# Mutations in a minibinder against a DUF6457 domain-containing protein

The target was a DUF6457 domain-containing protein from Ornithinimicrobiaceae.

Target sequence: MSGASEIEQQHRQWLDRVGEVVGEPLDGRAVERVLELAKRVAHGADRPLALVAAYALGVAVARGADADATARRIADLGGQD

Starting binder sequence: KKSSSSSSDEEELIEELLALLFAAAGYKVAKAKKKGKKGAKKAIKALIELLERGVKMIEDSGDEDFVKLAKAIIKADRDFVDKE

Co-folded model of the target and the binder:
């Protein structure tokens, strides 16, 4: 995430709004985890699949799965080649 | 002067933010399916509205399959929240 400061400000504004909607501040590790997963899947498989991967991670965490392990497993599926 | 040739960067930023919103939606919906929708319905509807607005920002310039999948997930979550 480098480049124009306007993009970084918009990114921060979206994060603030998401925290308000969820009812709690977004954890910085959770944000980094989702963004890394989305980039790995988009790069290693296909851009649209990044959305599914992010959604699935949220579902898995809600069901009690380990967030880091699950994100790594999903990313490995997309990052094979 | 920071707007020259930055439209693809803006699209990528929006797609990344959508990924964060989808992860939050998946979490909230899965919790609601397990614990019931009471207390969670407003939060899920608010997430759906944010998702719809984010998709609308990129639907003309974004990857067609990306937009299609995003809309499909949003529809499924809306159907879930409206059903019960």
């Amino acid at each position: 995430m480098s480049g124009a400061s306007e993009i970084e400000q918009q990114h921060r504004q979206w994060l603030d709004r998401v925290g308000e909607v969820v009812g709690e501040p977004l954890d910085g590790r959770a944000v980094e985890r989702v963004l890394e997963l989305a980039k790995r899947v988009a790069h290693g498989a296909d851009r649209p699949l990044a959305l599914v991967a992010a959604y699935a991670l949220g579902v898995a965490v809600a069901r009690g799965a380990d967030a880091d392990a699950t994100a790594r497993r999903i990313a490995d599926l997309g990052g094979q080649d | 002067k920071k707007s020259s040739s930055s439209s693809s960067d803006e699209e990528e930023l929006i797609e990344e933010l959508l990924a964060l919103l989808f992860a939050a939606a998946g979490y909230k919906v899965a919790k609601a399916k397990k614990k019931g929708k009471k207390g969670a319905k407003k939060a899920i509807k608010a997430l759906i509205e944010l998702l719809e607005r984010g998709v609308k920002m990129i639907e003309d310039s974004g990857d067609e399959d990306f937009v299609k999948l995003a809309k499909a997930i949003i529809k499924a979550d809306r159907d879930f929240v409206d059903k019960e």

All structures and binding effects described here came from computation rather than experiment.

## L13F/A70F

In the starting binder, L13 on helix 1 lay against target I7 and H11, while A70 on helix 3 grazed target L51. The variant was predicted to bind far worse and was discarded. It could not be placed reliably on the target, so whether either phenylalanine was too bulky remained unclear.

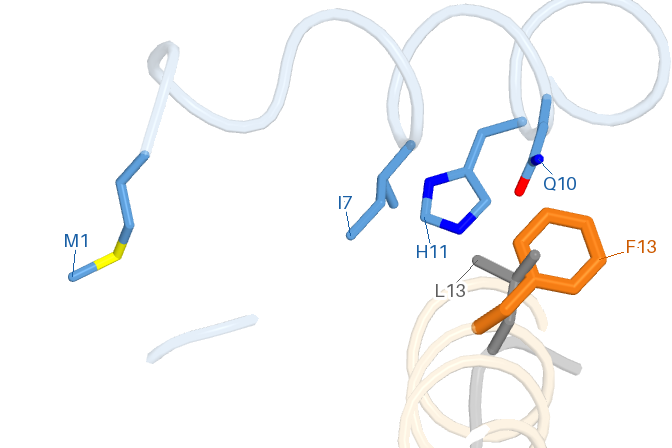
L13F near target I7, Q10 and H11, with the old side chain gray, the new one orange and target residues blue. These views use one predicted model apiece and draw its polar contacts as dashes; the text follows the consensus of the predictions, so the two can differ.

## G26L/K28F

On helix 1, G26 lightly touched target Y55, G58 and V59, and K28 rested against target V22, hydrogen bonding to its backbone. The mutations brought a large predicted loss, and the starting design remained the parent. No dependable binding mode emerged. Leucine may have crowded a close approach between helices, and a phenylalanine side chain cannot donate a hydrogen bond.

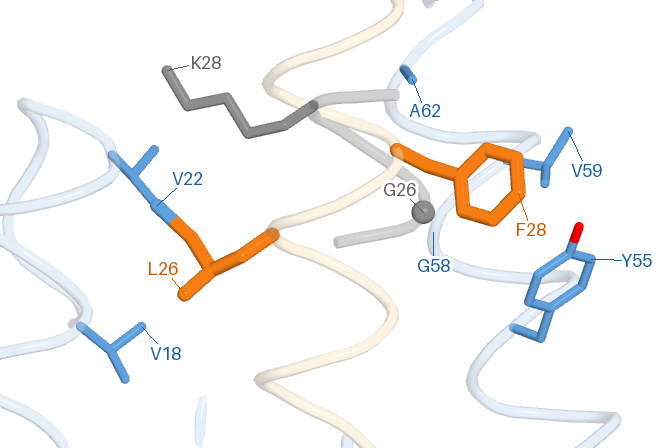
G26L and K28F beside target V22, Y55, G58 and V59.

## G26N/K28V

This variant put asparagine at G26, facing target G58 and its neighbors, and valine at K28, the partner of target V22. Predicted binding was greatly reduced, and the parent was kept. The modelled complex was uncertain. Since polar and nonpolar replacements for glycine fared alike, added bulk or loss of the lysine seemed likelier causes than polarity at position 26.

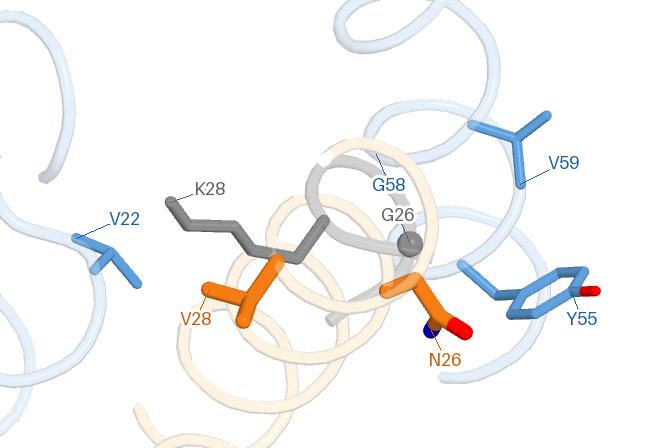
G26N and K28V with target V22, Y55, G58 and V59.

## E16Q/L21F

E16 on helix 1 contacted target L35 and formed a salt bridge with target K39; nearby, L21 leaned on target W14. Together the mutations were expected to hurt substantially and were dropped. No reliable structure showed why, although glutamine removed a charge and phenylalanine may have fitted poorly beside the tryptophan.

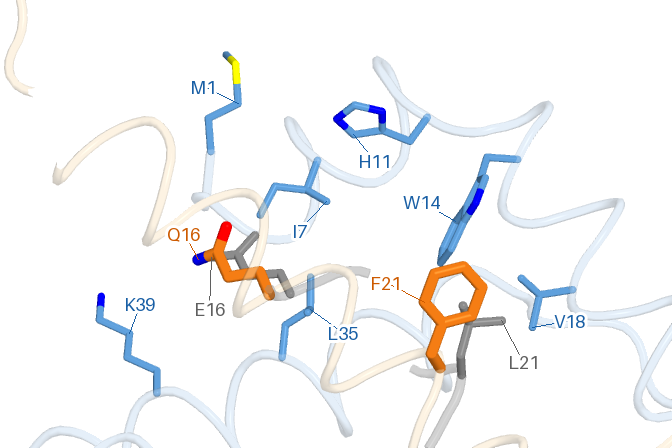
E16Q and L21F among target W14, V18, L35 and K39.

## L20Y/D65V

L20 on helix 1 sat against target V31, V34 and L35, and D65 on helix 3 met target P48. This variant was predicted to bind much worse than the parent and was set aside. Its placement was uncertain, but a large, hydroxyl-bearing ring plausibly suited that aliphatic patch poorly.

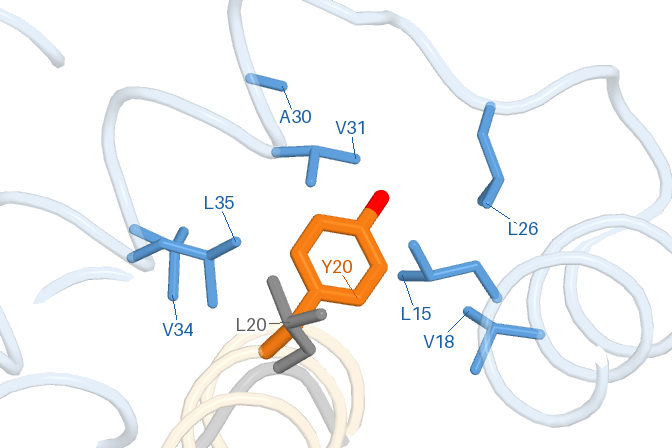
L20Y surrounded by target L15, V31, V34 and L35.

## G26A/D77I

G26 skimmed target Y55, G58 and V59, while D77 on helix 3 lay against target Y55 and hydrogen bonded to it. A large predicted loss left the parent in place. The new contacts could not be established. Isoleucine cannot form a side-chain hydrogen bond, and even a methyl group may have been too much at position 26.

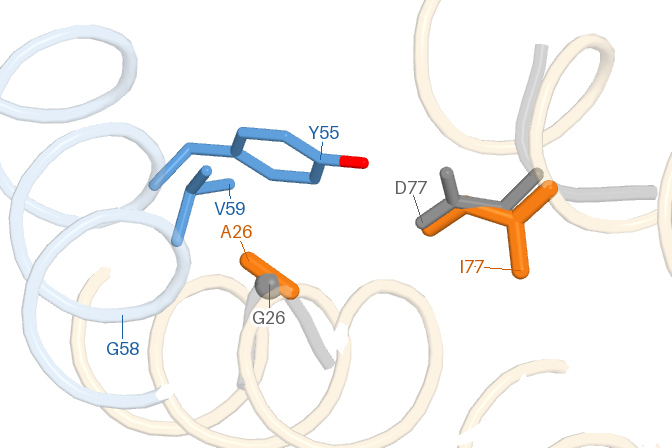
G26A and D77I around target Y55, G58 and V59.

## L21N/K31V

Both mutations fell on helix 1, where L21 contacted target W14 and K31 reached target A62. Predicted binding was sharply reduced, and neither was retained. No trustworthy complex was obtained. Asparagine may have weakened nonpolar packing against the tryptophan, and valine may have lacked the reach of lysine.

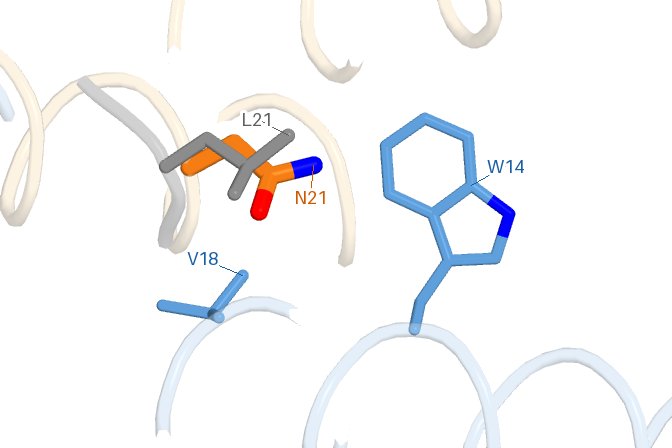
L21N next to target W14 and V18.

## A23G/A43I

A23 on helix 1 nestled against target V34 and A54; A43 on helix 2 only brushed target V21. Predicted binding was essentially unchanged, so the parent stayed. G23 made faint contact with target A54, Y55 and G58, and I43 had no persistent partner. Binder Y27 and I73 gained contacts with target E24 and V52, respectively, perhaps offsetting the lost methyl group.

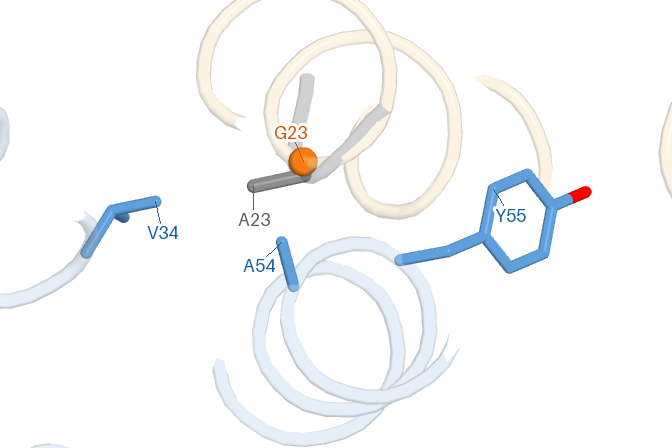
A23G facing target V34, A54 and Y55.

## L17K/L50M

L17 on helix 1 touched target H11 and W14, and L50 on helix 2 also met W14. The variant was predicted to bind better and became the parent. K17 kept the contact with target W14 but not H11, while M50 reached both target W14 and V18. Flexible methionine may have fitted this nonpolar surface better, and lysine could offer its hydrocarbon stem while leaving its charge in water. Their contributions were not separated.

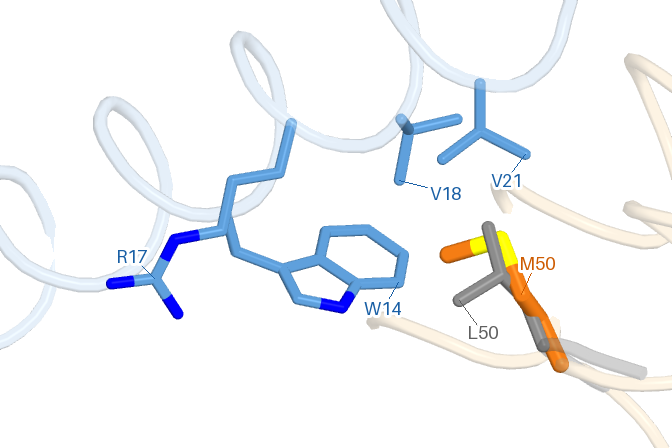
L50M alongside target W14, R17, V18 and V21.

## A70K/D77G

On helix 3 of the new parent, A70 made marginal contact with target L51 and D77 hydrogen bonded to target Y55. The pair was expected to hurt badly and was not carried forward. The binding mode was unresolved. Glycine removed the hydrogen-bonding side chain and may have loosened the helix, while lysine could have brought charge near a nonpolar surface.

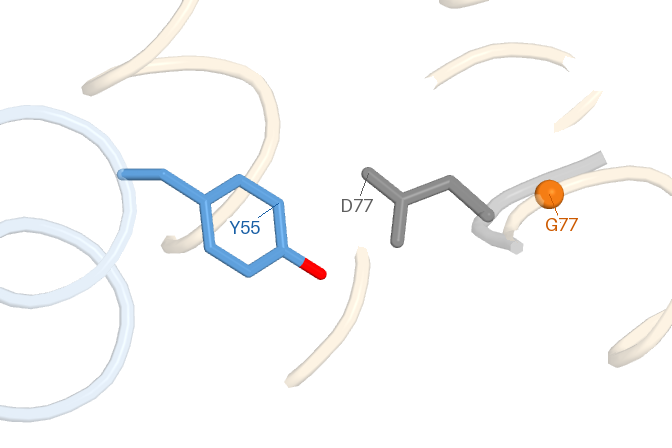
D77G opposite target Y55.

## F66L/D77F

F66 on helix 3 lay across target R47, P48 and L51, and D77 engaged target Y55. Replacing both gave a large predicted loss, and the parent was retained. L66 had no lasting target contact, and F77 touched target Y55 without a hydrogen bond. Binder M50, D65 and L69 also lost contacts, although K17 gained target H11. Removing the ring at 66, the hydrogen bond at 77, or both probably shifted the binder.

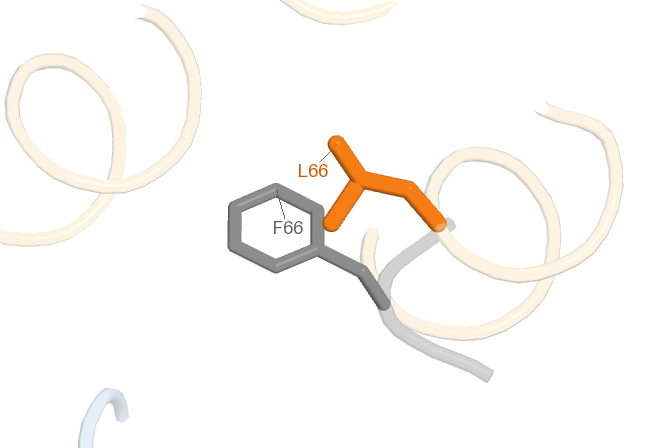
F66L, with the parent laid onto the new pose and no target residue close enough to be drawn.

## A23E/L69D

A23 contacted target V34 and A54, and L69 on helix 3 covered target P48 and V52. The variant was predicted to bind worse and was rejected. E23 kept the alanine's partners and added target L57 and G58, whereas D69 merely grazed target P48. Carboxylates are costly to bury against nonpolar surfaces, which, with the lost leucine packing, likely outweighed the added contacts.

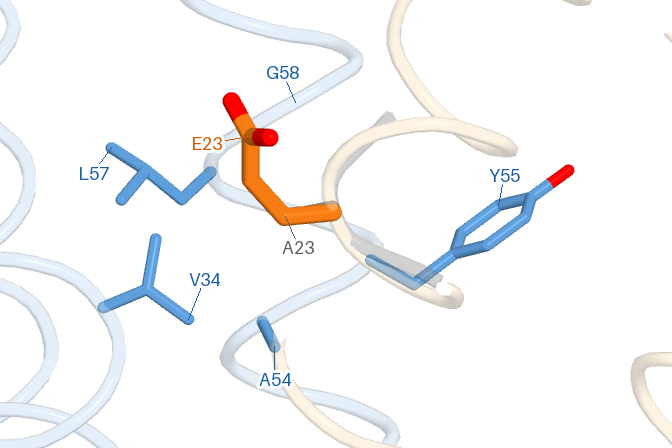
A23E among target V34, A54, L57 and G58.

## Y27K/I73M

Y27 on helix 1 rested on target G58, V61 and A62, and I73 on helix 3 met target L51, V52 and Y55. Predicted binding was improved, and this variant became the parent. Both new residues preserved those contacts, and K27 added a salt bridge to target E24, while binder D65 lost target P48. The gain could have reflected the charge pair, removal of the bulky tyrosine or a better fit by methionine.

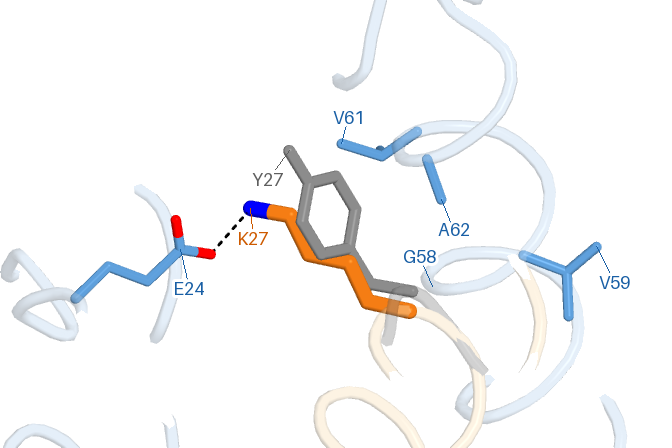
Y27K with target E24, G58, V61 and A62.

## K27D/F66Y

K27 paired with target E24 and touched target G58, V61 and A62; F66 spanned target R47, P48 and L51. The mutations were expected to make little difference, and the parent was kept. D27 lost the salt bridge and target V61, Y66 retained the phenylalanine's contacts, and binder A25 gained target Y55. The salt bridge therefore appeared dispensable, unless the other changes compensated.

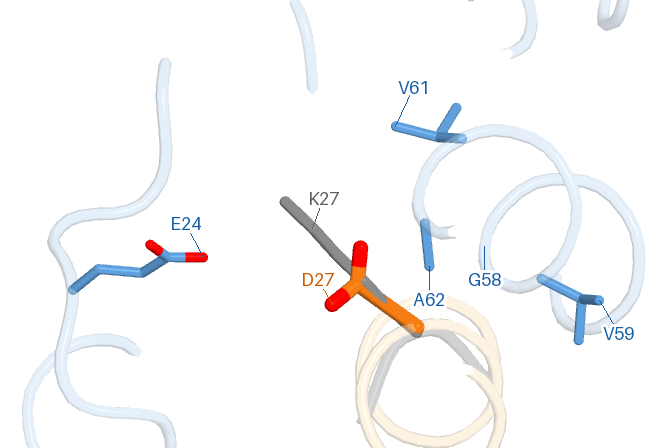
K27D near target E24, G58, V61 and A62.

## S7I/L20I

S7, in a binder loop, had no stable partner, whereas L20 contacted target W14, V31, V34 and L35. There was no clear predicted gain or loss, and neither mutation was adopted. Binder I7 reached target R47, and I20 exchanged target V34 for L15. The patch around position 20 seemed to tolerate an aliphatic residue of similar size.

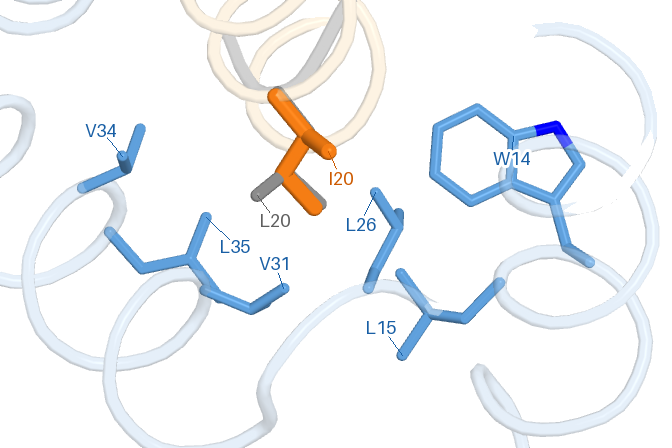
L20I amid target W14, L15, V31, V34 and L35.

## M50V/F66A

In this parent, M50 touched target V18 and F66 lay over target R47, P48 and L51. With both shortened, the variant was predicted to bind far worse and was discarded. V50 met target V21 instead, and A66 scarcely reached target L51. Contacts also rearranged elsewhere, with binder L20 losing target W14 and binder K31 losing target A62, suggesting that the smaller side chains let the binder shift.

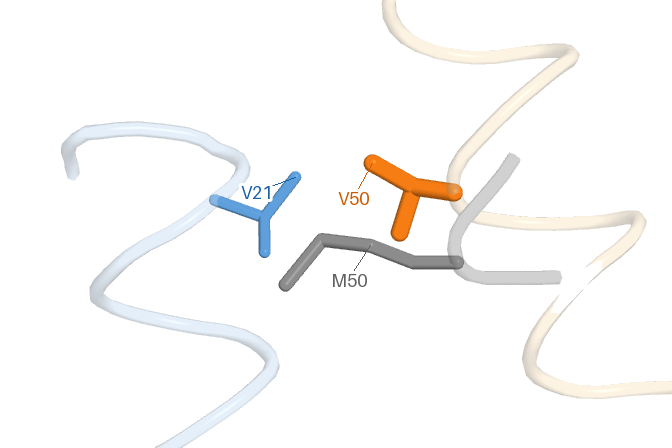
M50V beside target V21, with the parent laid onto the new pose.

## L17K/Y27K/L50M/I73M

The best design carried these four mutations and was predicted to bind far better than the starting binder, with a confidently modelled interface.

Final binder sequence: KKSSSSSSDEEELIEEKLALLFAAAGKKVAKAKKKGKKGAKKAIKALIEMLERGVKMIEDSGDEDFVKLAKAMIKADRDFVDKE

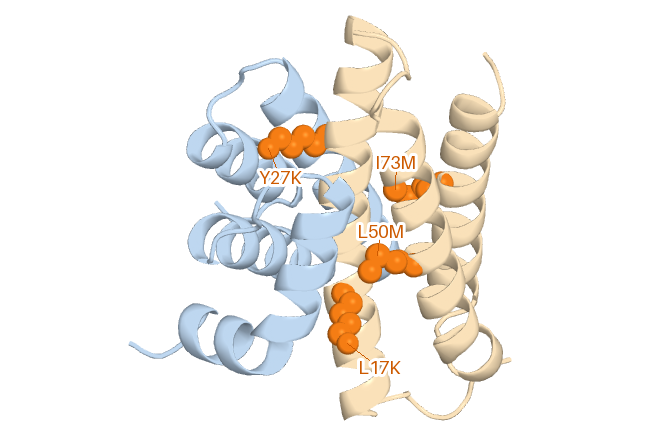
The final complex, with the target pale blue, the binder pale orange and side chains that differ from the start as orange spheres.

Because mutations came in pairs, preferences at single positions remained inferences. The predictions favored a largely nonpolar binder face. On helix 1, this meant leucine or isoleucine at 20 against target V31 and L35, leucine at 21 against target W14, and small residues at 23 and 26, with glycine the safest at 26. On helix 3, it meant an aromatic ring at 66 and leucine at 69 around target P48. Methionines at 50 and 73, facing target V18 and V52, were favored together with lysines at 17 and 27, although position 27 also tolerated aspartate.

The best design retained hydrogen bonds from K28 to the backbone of target V22 and from D77 to target Y55. It also kept the untested E15 salt bridge to target R47 and F22 contacts with target L51 and Y55. The predictions disfavored variants that replaced binder L21, K28 or D77, enlarged G26 or A70, put tyrosine at 20, removed the ring at 66, or placed acidic residues at 23 and 69.